# Designing a minibinder against a Halobellus LUD domain

The target is a LUD domain-containing protein from Halobellus; the sequence used here may be just one domain of it.

Target sequence: MKTDSVDDFASSLSEAGGEYTRTTAREFETALSAAVELPAVGAPLGLDSVSLGGTDVQLPPTPRLLLEAETGVTRVHGGVIEHGSFVIRSDETGTEPVSLYPPKHVGVLRASDLHDDFDATASWLDGEFQSGRDSAVVATGASATADMGKIVDGVHGPQTVHAIILTDR

Starting minibinder, 77 residues: MRRRRRRRRYVQVVVELRDPNILRIRLPRPDEPPPVEEKRERVRARAEALLRGADPRERRTLARFLELALRLIEYFR

Predicted starting complex, target first:
Amino acid sequence: MKTDSVDDFASSLSEAGGEYTRTTAREFETALSAAVELPAVGAPLGLDSVSLGGTDVQLPPTPRLLLEAETGVTRVHGGVIEHGSFVIRSDETGTEPVSLYPPKHVGVLRASDLHDDFDATASWLDGEFQSGRDSAVVATGASATADMGKIVDGVHGPQTVHAIILTDR
Amino acid sequence: MRRRRRRRRYVQVVVELRDPNILRIRLPRPDEPPPVEEKRERVRARAEALLRGADPRERRTLARFLELALRLIEYFR
Repeated sequence: MKTDSVDDFASSLSEAGGEYTRTTAREFETALSAAVELPAVGAPLGLDSVSLGGTDVQLPPTPRLLLEAETGVTRVHGGVIEHGSFVIRSDETGTEPVSLYPPKHVGVLRASDLHDDFDATASWLDGEFQSGRDSAVVATGASATADMGKIVDGVHGPQTVHAIILTDR
Repeated sequence: MRRRRRRRRYVQVVVELRDPNILRIRLPRPDEPPPVEEKRERVRARAEALLRGADPRERRTLARFLELALRLIEYFR
């Protein structure tokens, strides 16, 4: 059972400035609606029991939708418990730009996708690269305030980060 | 079978600090496999550049990400 791991991840995420909701697959759409600020764009979650179909999240992600969106919704493929980090692998469905370009990122992850630390994360990434993936992003917490120099340089990364954690997956 | 040995020797990576709180890891381009020490030097230099604009919270996050980057470079050496 991953209850203690979820608590530890949520604590680390909160310390890094992120928000979270624990939910189940059954309650997913309610949790999503509460976390999302419209207009919202998404990439396919790739999960059996939850999807973005029938929600207010628009798919597929086009350049116009990315530019207009307040929220990007994606799968998060791993969570690093020690640091509260999201691990997001690249794909051809737009997951990376959807996770980084809108000012808010809502990441959907399963409790079973939590990793203890950097070493466990590296081992998982090794498996992903062997299977044909070619990149991943590790992101920790929300971006700092708007007075950062990186905003002047075309800031990458969301100002608000929210994890929806599927505790029954 | 030799899957475990081939996978270890096959995978090389590039680690990029994109922002104080965002790290990218990827496979290198065909002409890009620098020595491990050069990879470490690049990451340290990038971290120093990011520190110049970082507030105290960002400095803590960046320190953790520098540690992560160096561990990833070592793991995939």

The target's site centers on a strand, S135 to T140, beside a helix that carries F118, A122, L125, D126 and F129. Loop residues G141 to T145 and V155 to P158 lie nearby. The starting binder pairs its strand 2 with the target strand through backbone hydrogen bonds and lays its helix 2 alongside. Every structure and binding outcome here comes from computer prediction; none is measured.

## Helix 2 and the paired strand

Trial 1 introduces R64A and L68V into the starting binder, and computed binding is essentially unchanged. Both shorten side chains in helix 2. Position 64 loses touch with target H83, while valine at 68 still meets target F118 but no longer reaches V138. Binder D19 gains hydrogen bonds to target S143 and T145, which may offset the lost packing. The starting design remains the running best.

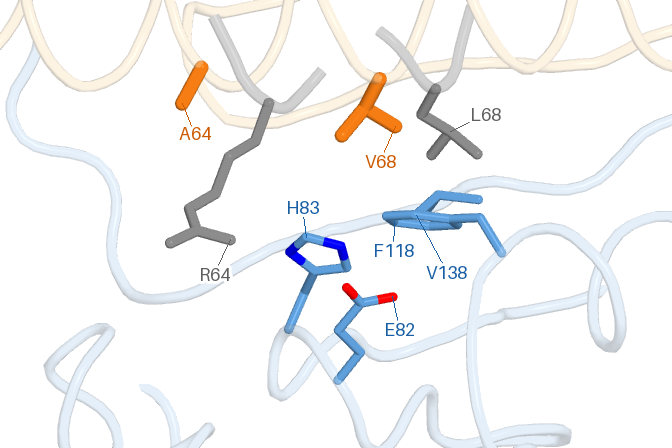
L68V and R64A near target H83, F118 and V138, with old side chains in gray, new ones in orange and target residues in blue. In every panel, a dashed line is a polar contact in that particular model; only those that persist from model to model count as bonds in the text.

Trial 2 combines R7S, L23Y, R24H and F76I, and the design is predicted to bind more weakly. It has no reliable placement, so only the old contacts can guide us. Binder L23 rests against target V138, R24 forms a salt bridge with target E96, and F76 covers target L125, D126 and F129; R7 has no lasting partner. Added bulk at 23, lost charge at 24 or a smaller side chain at 76 could each be responsible.

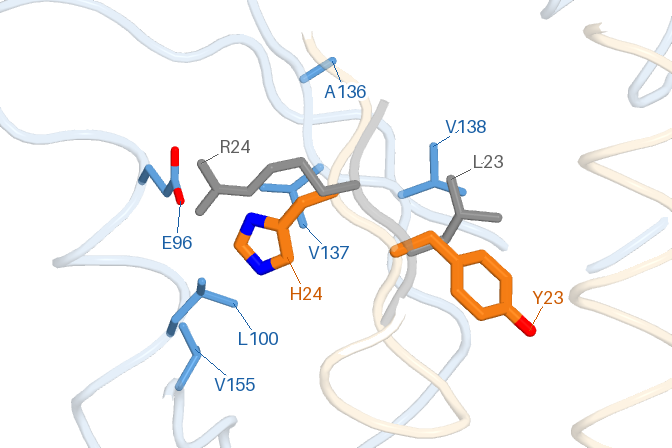
R24H and L23Y near target E96, V137 and V138.

In trial 3, R8L and L23Y put the design far behind in the prediction, again without a trustworthy arrangement of the complex. Binder R8 only grazes target Q130, whereas L23 both hydrogen-bonds to the backbone of target V138 and lies against its side chain. Tyrosine is the likelier culprit: a large ring with a polar tip may not fit where the strands meet.

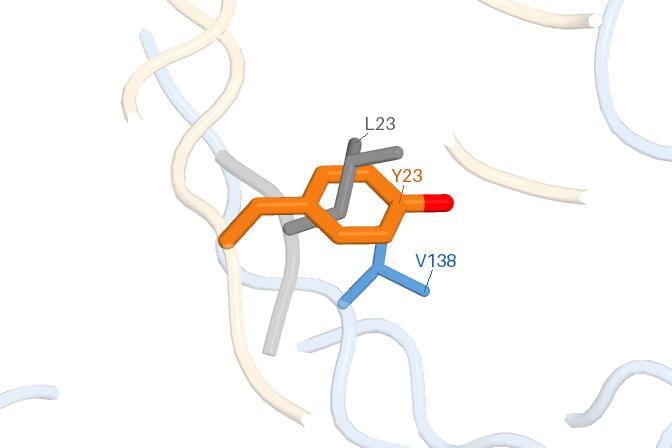
L23Y beside target V138.

## The N-terminal loop and strand 2

Trial 4 makes R7G and V11I, and computed binding goes down. Binder V11 originally leans on target F129, and R7 holds no persistent contact. Isoleucine adds a little bulk and glycine loosens the backbone, but the mutant's position is too uncertain to show whether either matters.

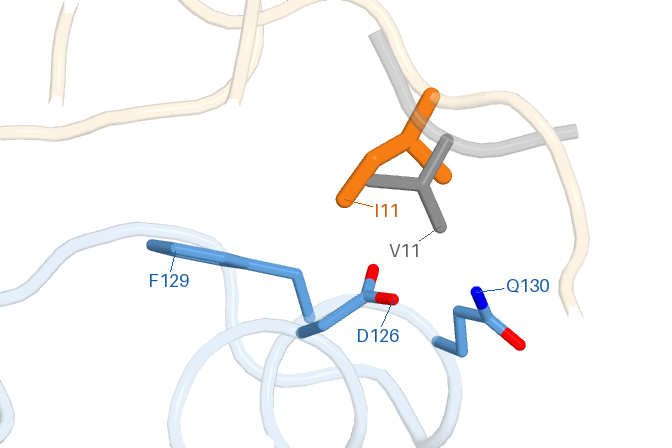
V11I near target D126, F129 and Q130.

Trial 5 pairs V11I with R26N and is predicted to impair binding. Binder R26 lies along target S135, and asparagine is shorter and generally less suited to strands. With no dependable model of the complex, its effect cannot be separated from that of isoleucine near target F129.

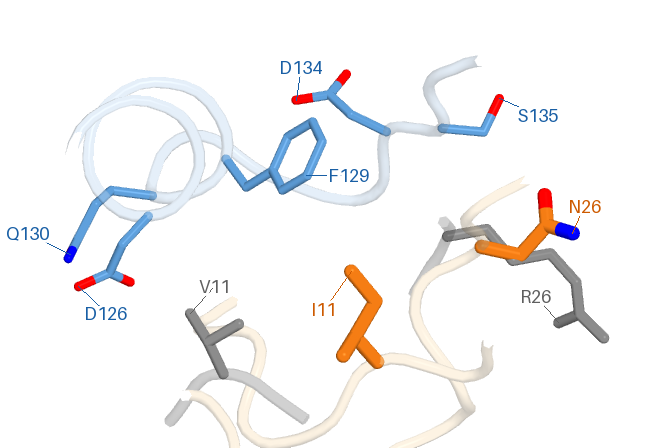
R26N and V11I near target F129, Q130, D134 and S135.

With L23Y and L72I, trial 6 comes out behind in the prediction. Binder L72 sits against target A122, and isoleucine, which branches close to the backbone, suits helices less well. Still, L23Y has now lost a credible binding arrangement with three different sets of companions. That suggests tyrosine fits poorly beside target V138, although it is never tested alone.

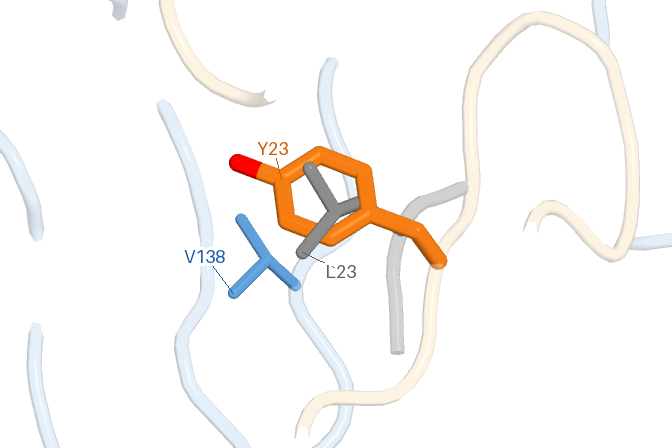
L23Y next to target V138.

## Helix 2 along the target surface

Trial 7 brings R6K and F65L, and the design is predicted to bind much more tightly. Binder position 6 has no stable contact with either side chain. F65 lies across target V138, A139 and T140, yet the leucine replacing it has no consistent partner. Elsewhere, binder E58 gains a hydrogen bond to the backbone of target T145, L72 shifts from target A122 to F118, and R64 leaves target H83.

These contacts do not readily explain so large a gain. Removing the rigid ring may let helix 2 settle better, though R6K cannot be excluded. Both mutations enter the running best.

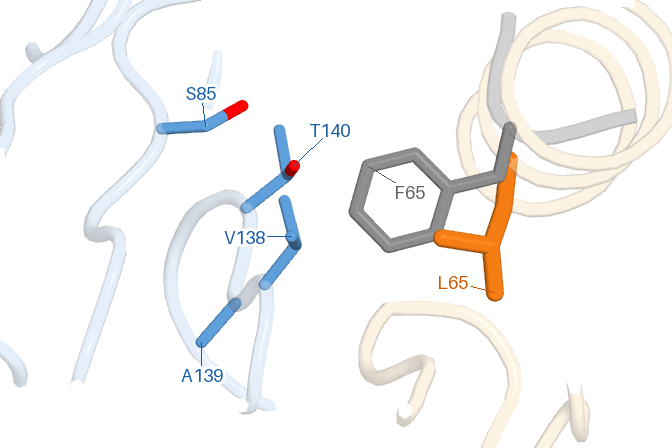
F65L near target V138, A139 and T140.

Trial 8, with R26K and R57Y, is predicted to destabilize the complex substantially. Lysine at binder 26 keeps the contact with target S135. Where R57 merely brushes target A16 and G17, tyrosine presses against A16 and A144 and hydrogen-bonds to the backbone of A16 and A142. Meanwhile, binder L23 and I25 lose their packing against target V138 and A136, and E58 loses its bond to target T145. New contacts at the rim may come at the expense of the central fit.

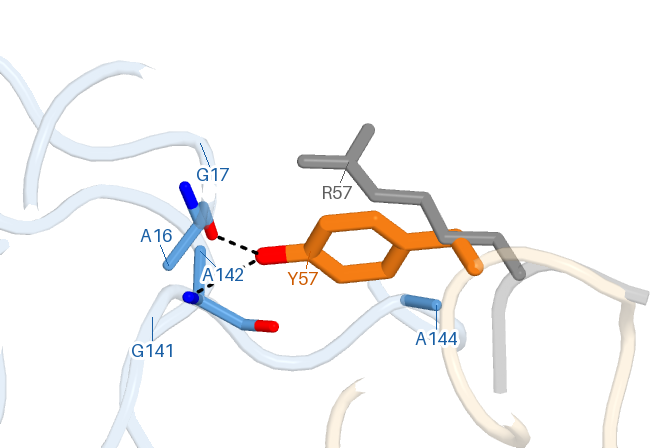
R57Y among target A16, G17, A142 and A144.

L68K and F76W make up trial 9, and computed binding drops sharply, leaving no convincing placement. In the running best, binder L68 touches target F118, while F76 fits against target A122, L125 and D126. Lysine would put a charge against a nonpolar ring, and tryptophan may be too large for the phenylalanine's space. Either could account for the loss.

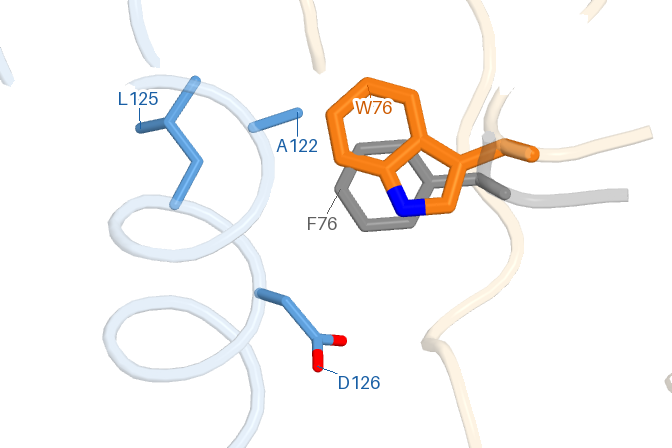
F76W beside target A122, L125 and D126.

## The borders of the paired strand

Trial 10 carries R9A, L27M, R57H and Y75S, and is predicted to bind far more weakly. Methionine at binder 27 preserves leucine's contacts with target F129 and D134. Alanine at 9 skims target D126, and histidine at 57 hydrogen-bonds to the backbone of target A16. Serine at 75, however, gives up tyrosine's contact with target A122. As in trial 8, binder L23 and I25 lose packing against the target strand, a plausible cost that cannot be assigned to one mutation.

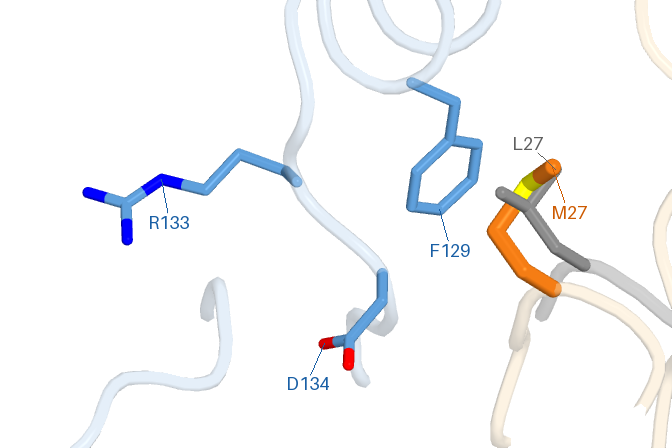
L27M near target F129, R133 and D134.

Trial 11 tests R18L and R26F, which leave the design about level in the prediction. Leucine at binder 18 forfeits a salt bridge with target E96, while phenylalanine at 26 lies against target S135 just as arginine does. Binder E58 also loses its bond to target T145. Neither arginine appears essential here, and the running best is unchanged.

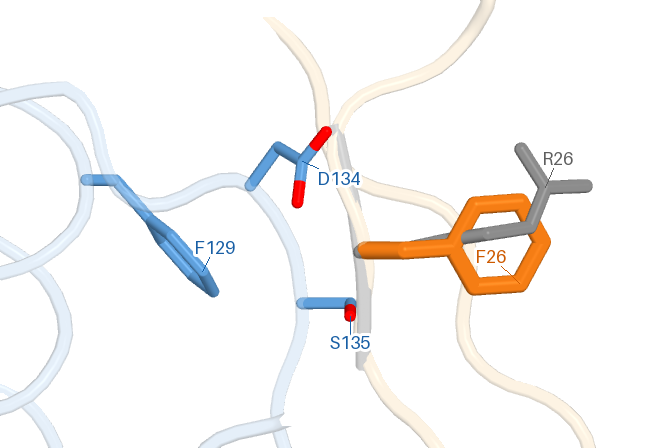
R26F near target F129, D134 and S135.

In trial 12, N21T and G53T are predicted to improve binding. Threonine at binder 21 keeps the backbone pairing with target T140 but drops asparagine's additional hydrogen bonds to the backbone of T140 and G141. Position 53, in binder helix 1, has no regular target contact before or after. Nearby, binder D55 now meets target A144, and E58 moves its hydrogen bond from target T145 to A144.

Threonine favors extended backbones and is less flexible than glycine, so either mutation might help by steadying the binder's shape. Both are carried forward.

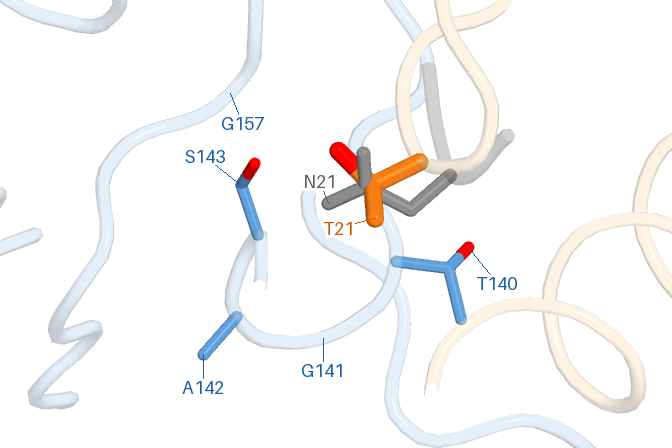
N21T near target T140, G141, A142 and S143.

Trial 13 makes D19T and I25L, with no appreciable change in computed binding. Binder position 19 trades a hydrogen bond to the backbone of target G157 for packing against V155 and H156. Leucine at 25 retains target L125, F129 and the backbone bond to A136, while its side chain shifts from A136 to V138. Binder I22 and L68 lose contact with target G157 and V138, respectively. The exchanges seem to balance, and neither mutation is kept.

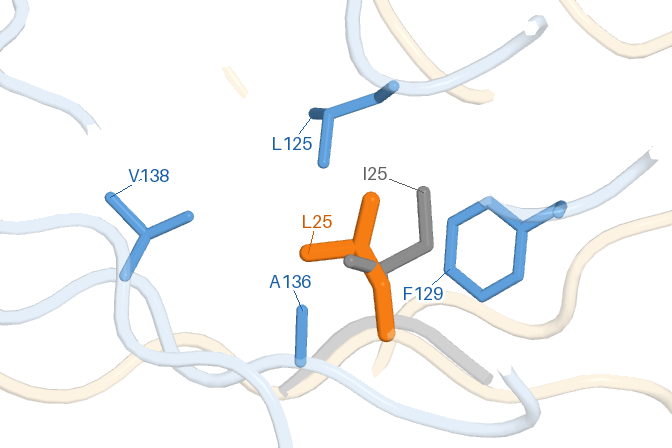
I25L among target L125, F129, A136 and V138.

## The rim and the target's helices

After R18F and R60Y in trial 14, the design is predicted to bind about as tightly as the running best. Binder position 18 only just reaches target V155 with either side chain, and tyrosine at 60 loses arginine's faint contact with target E15. The rings find no substantial surface to cover, which may explain the lack of gain. Neither is retained.

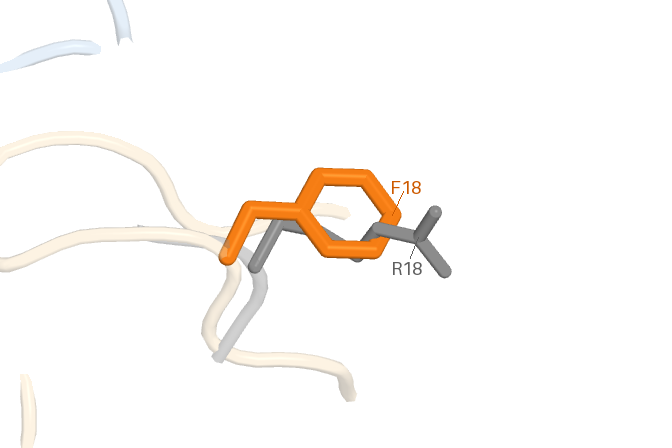
R18F, with no target residue close enough to be drawn.

Trial 15 joins V11I with R71Y and comes out ahead in the prediction. Isoleucine at binder 11 touches target F129 and Q130, as valine does. Position 71 exchanges a salt bridge with target E82 and contact with F118 for packing against A122, whose small side chain leaves room for a ring. Binder R9, R18 and R57 gain contacts with target Q130, E96 and A16, respectively, although L23 loses packing against target V138, and L72 and Y75 leave target F118.

Both mutations join the running best. V11I is evidently tolerated in this setting, so its presence in trials 4 and 5 does not establish that it is harmful. Nor is L23's side-chain packing indispensable.

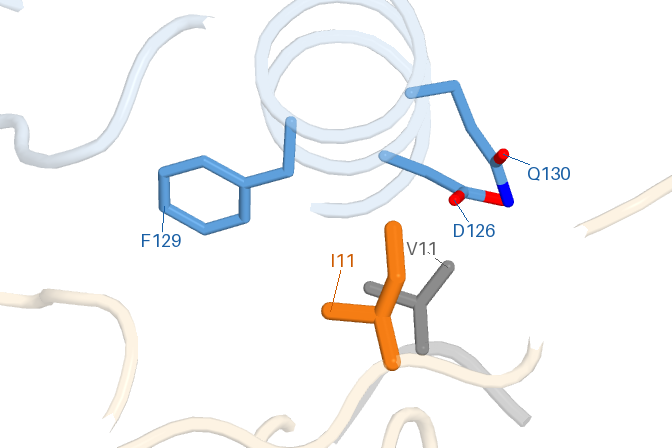
V11I beside target D126, F129 and Q130.

Trial 16 introduces R8S, R18L, T61N and R64I, which together are predicted to stabilize the complex. Binder positions 8 and 18 surrender salt bridges with target D126 and E96. Asparagine at 61 keeps threonine's contact with target T140, reaches A16 and hydrogen-bonds to the backbone of both. Isoleucine at 64 keeps target H83 and adds F118, while binder R60 gains a salt bridge with target E15.

An amide suits exposed backbone, and a nonpolar side chain suits a phenylalanine neighbor, so 61 and 64 are plausible contributors, though neither is isolated. All four mutations are kept.

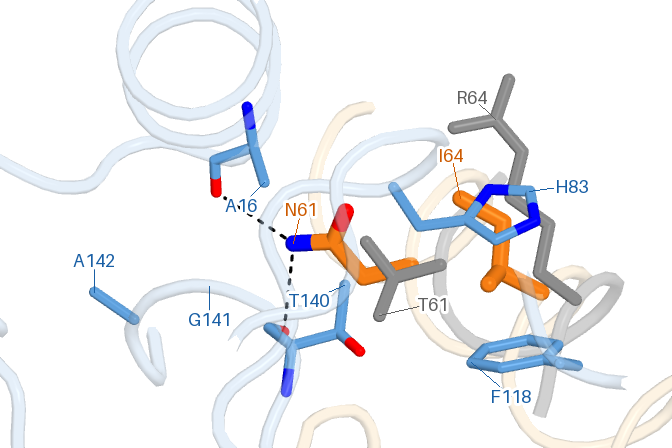
T61N and R64I near target A16, H83, F118 and T140.

## The whole interface

The design from trial 16 is the overall best, with a confidently modelled interface and much tighter predicted binding than the start. It carries R6K, R8S, V11I, R18L, N21T, G53T, T61N, R64I, F65L and R71Y.

Final sequence: MRRRRKRSRYIQVVVELLDPTILRIRLPRPDEPPPVEEKRERVRARAEALLRTADPRERRNLAILLELALYLIEYFR

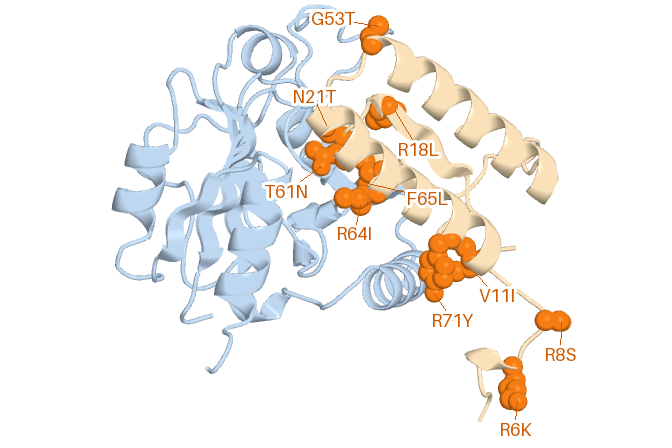
The whole final complex, with the target in pale blue, the binder in pale orange and side chains that differ from the start as orange spheres.

The predictions favor a binder whose positions 21, 23, 25 and 27 pair through their backbone with target T140, V138, A136 and D134. Around that pairing they favor aliphatic side chains: binder 11, 13, 25 and 27 against target F129, and 64, 68 and 72 along target F118, A122 and L125. Leucine appears preferable to phenylalanine at binder 65, while rings at 71, 75 and 76 cover the target helix. Polar side chains suit the margins, with binder N61 and E58 bonding to target backbone and R24 and R60 meeting target E96 and E15.

The predictions argue most consistently against tyrosine at binder 23. Lysine at 68, tryptophan at 76, serine at 75 and rings at 57 also warrant caution, though each appears only alongside other mutations. Overall, they favor a well-seated strand and helix over extra rim contacts that disturb that fit.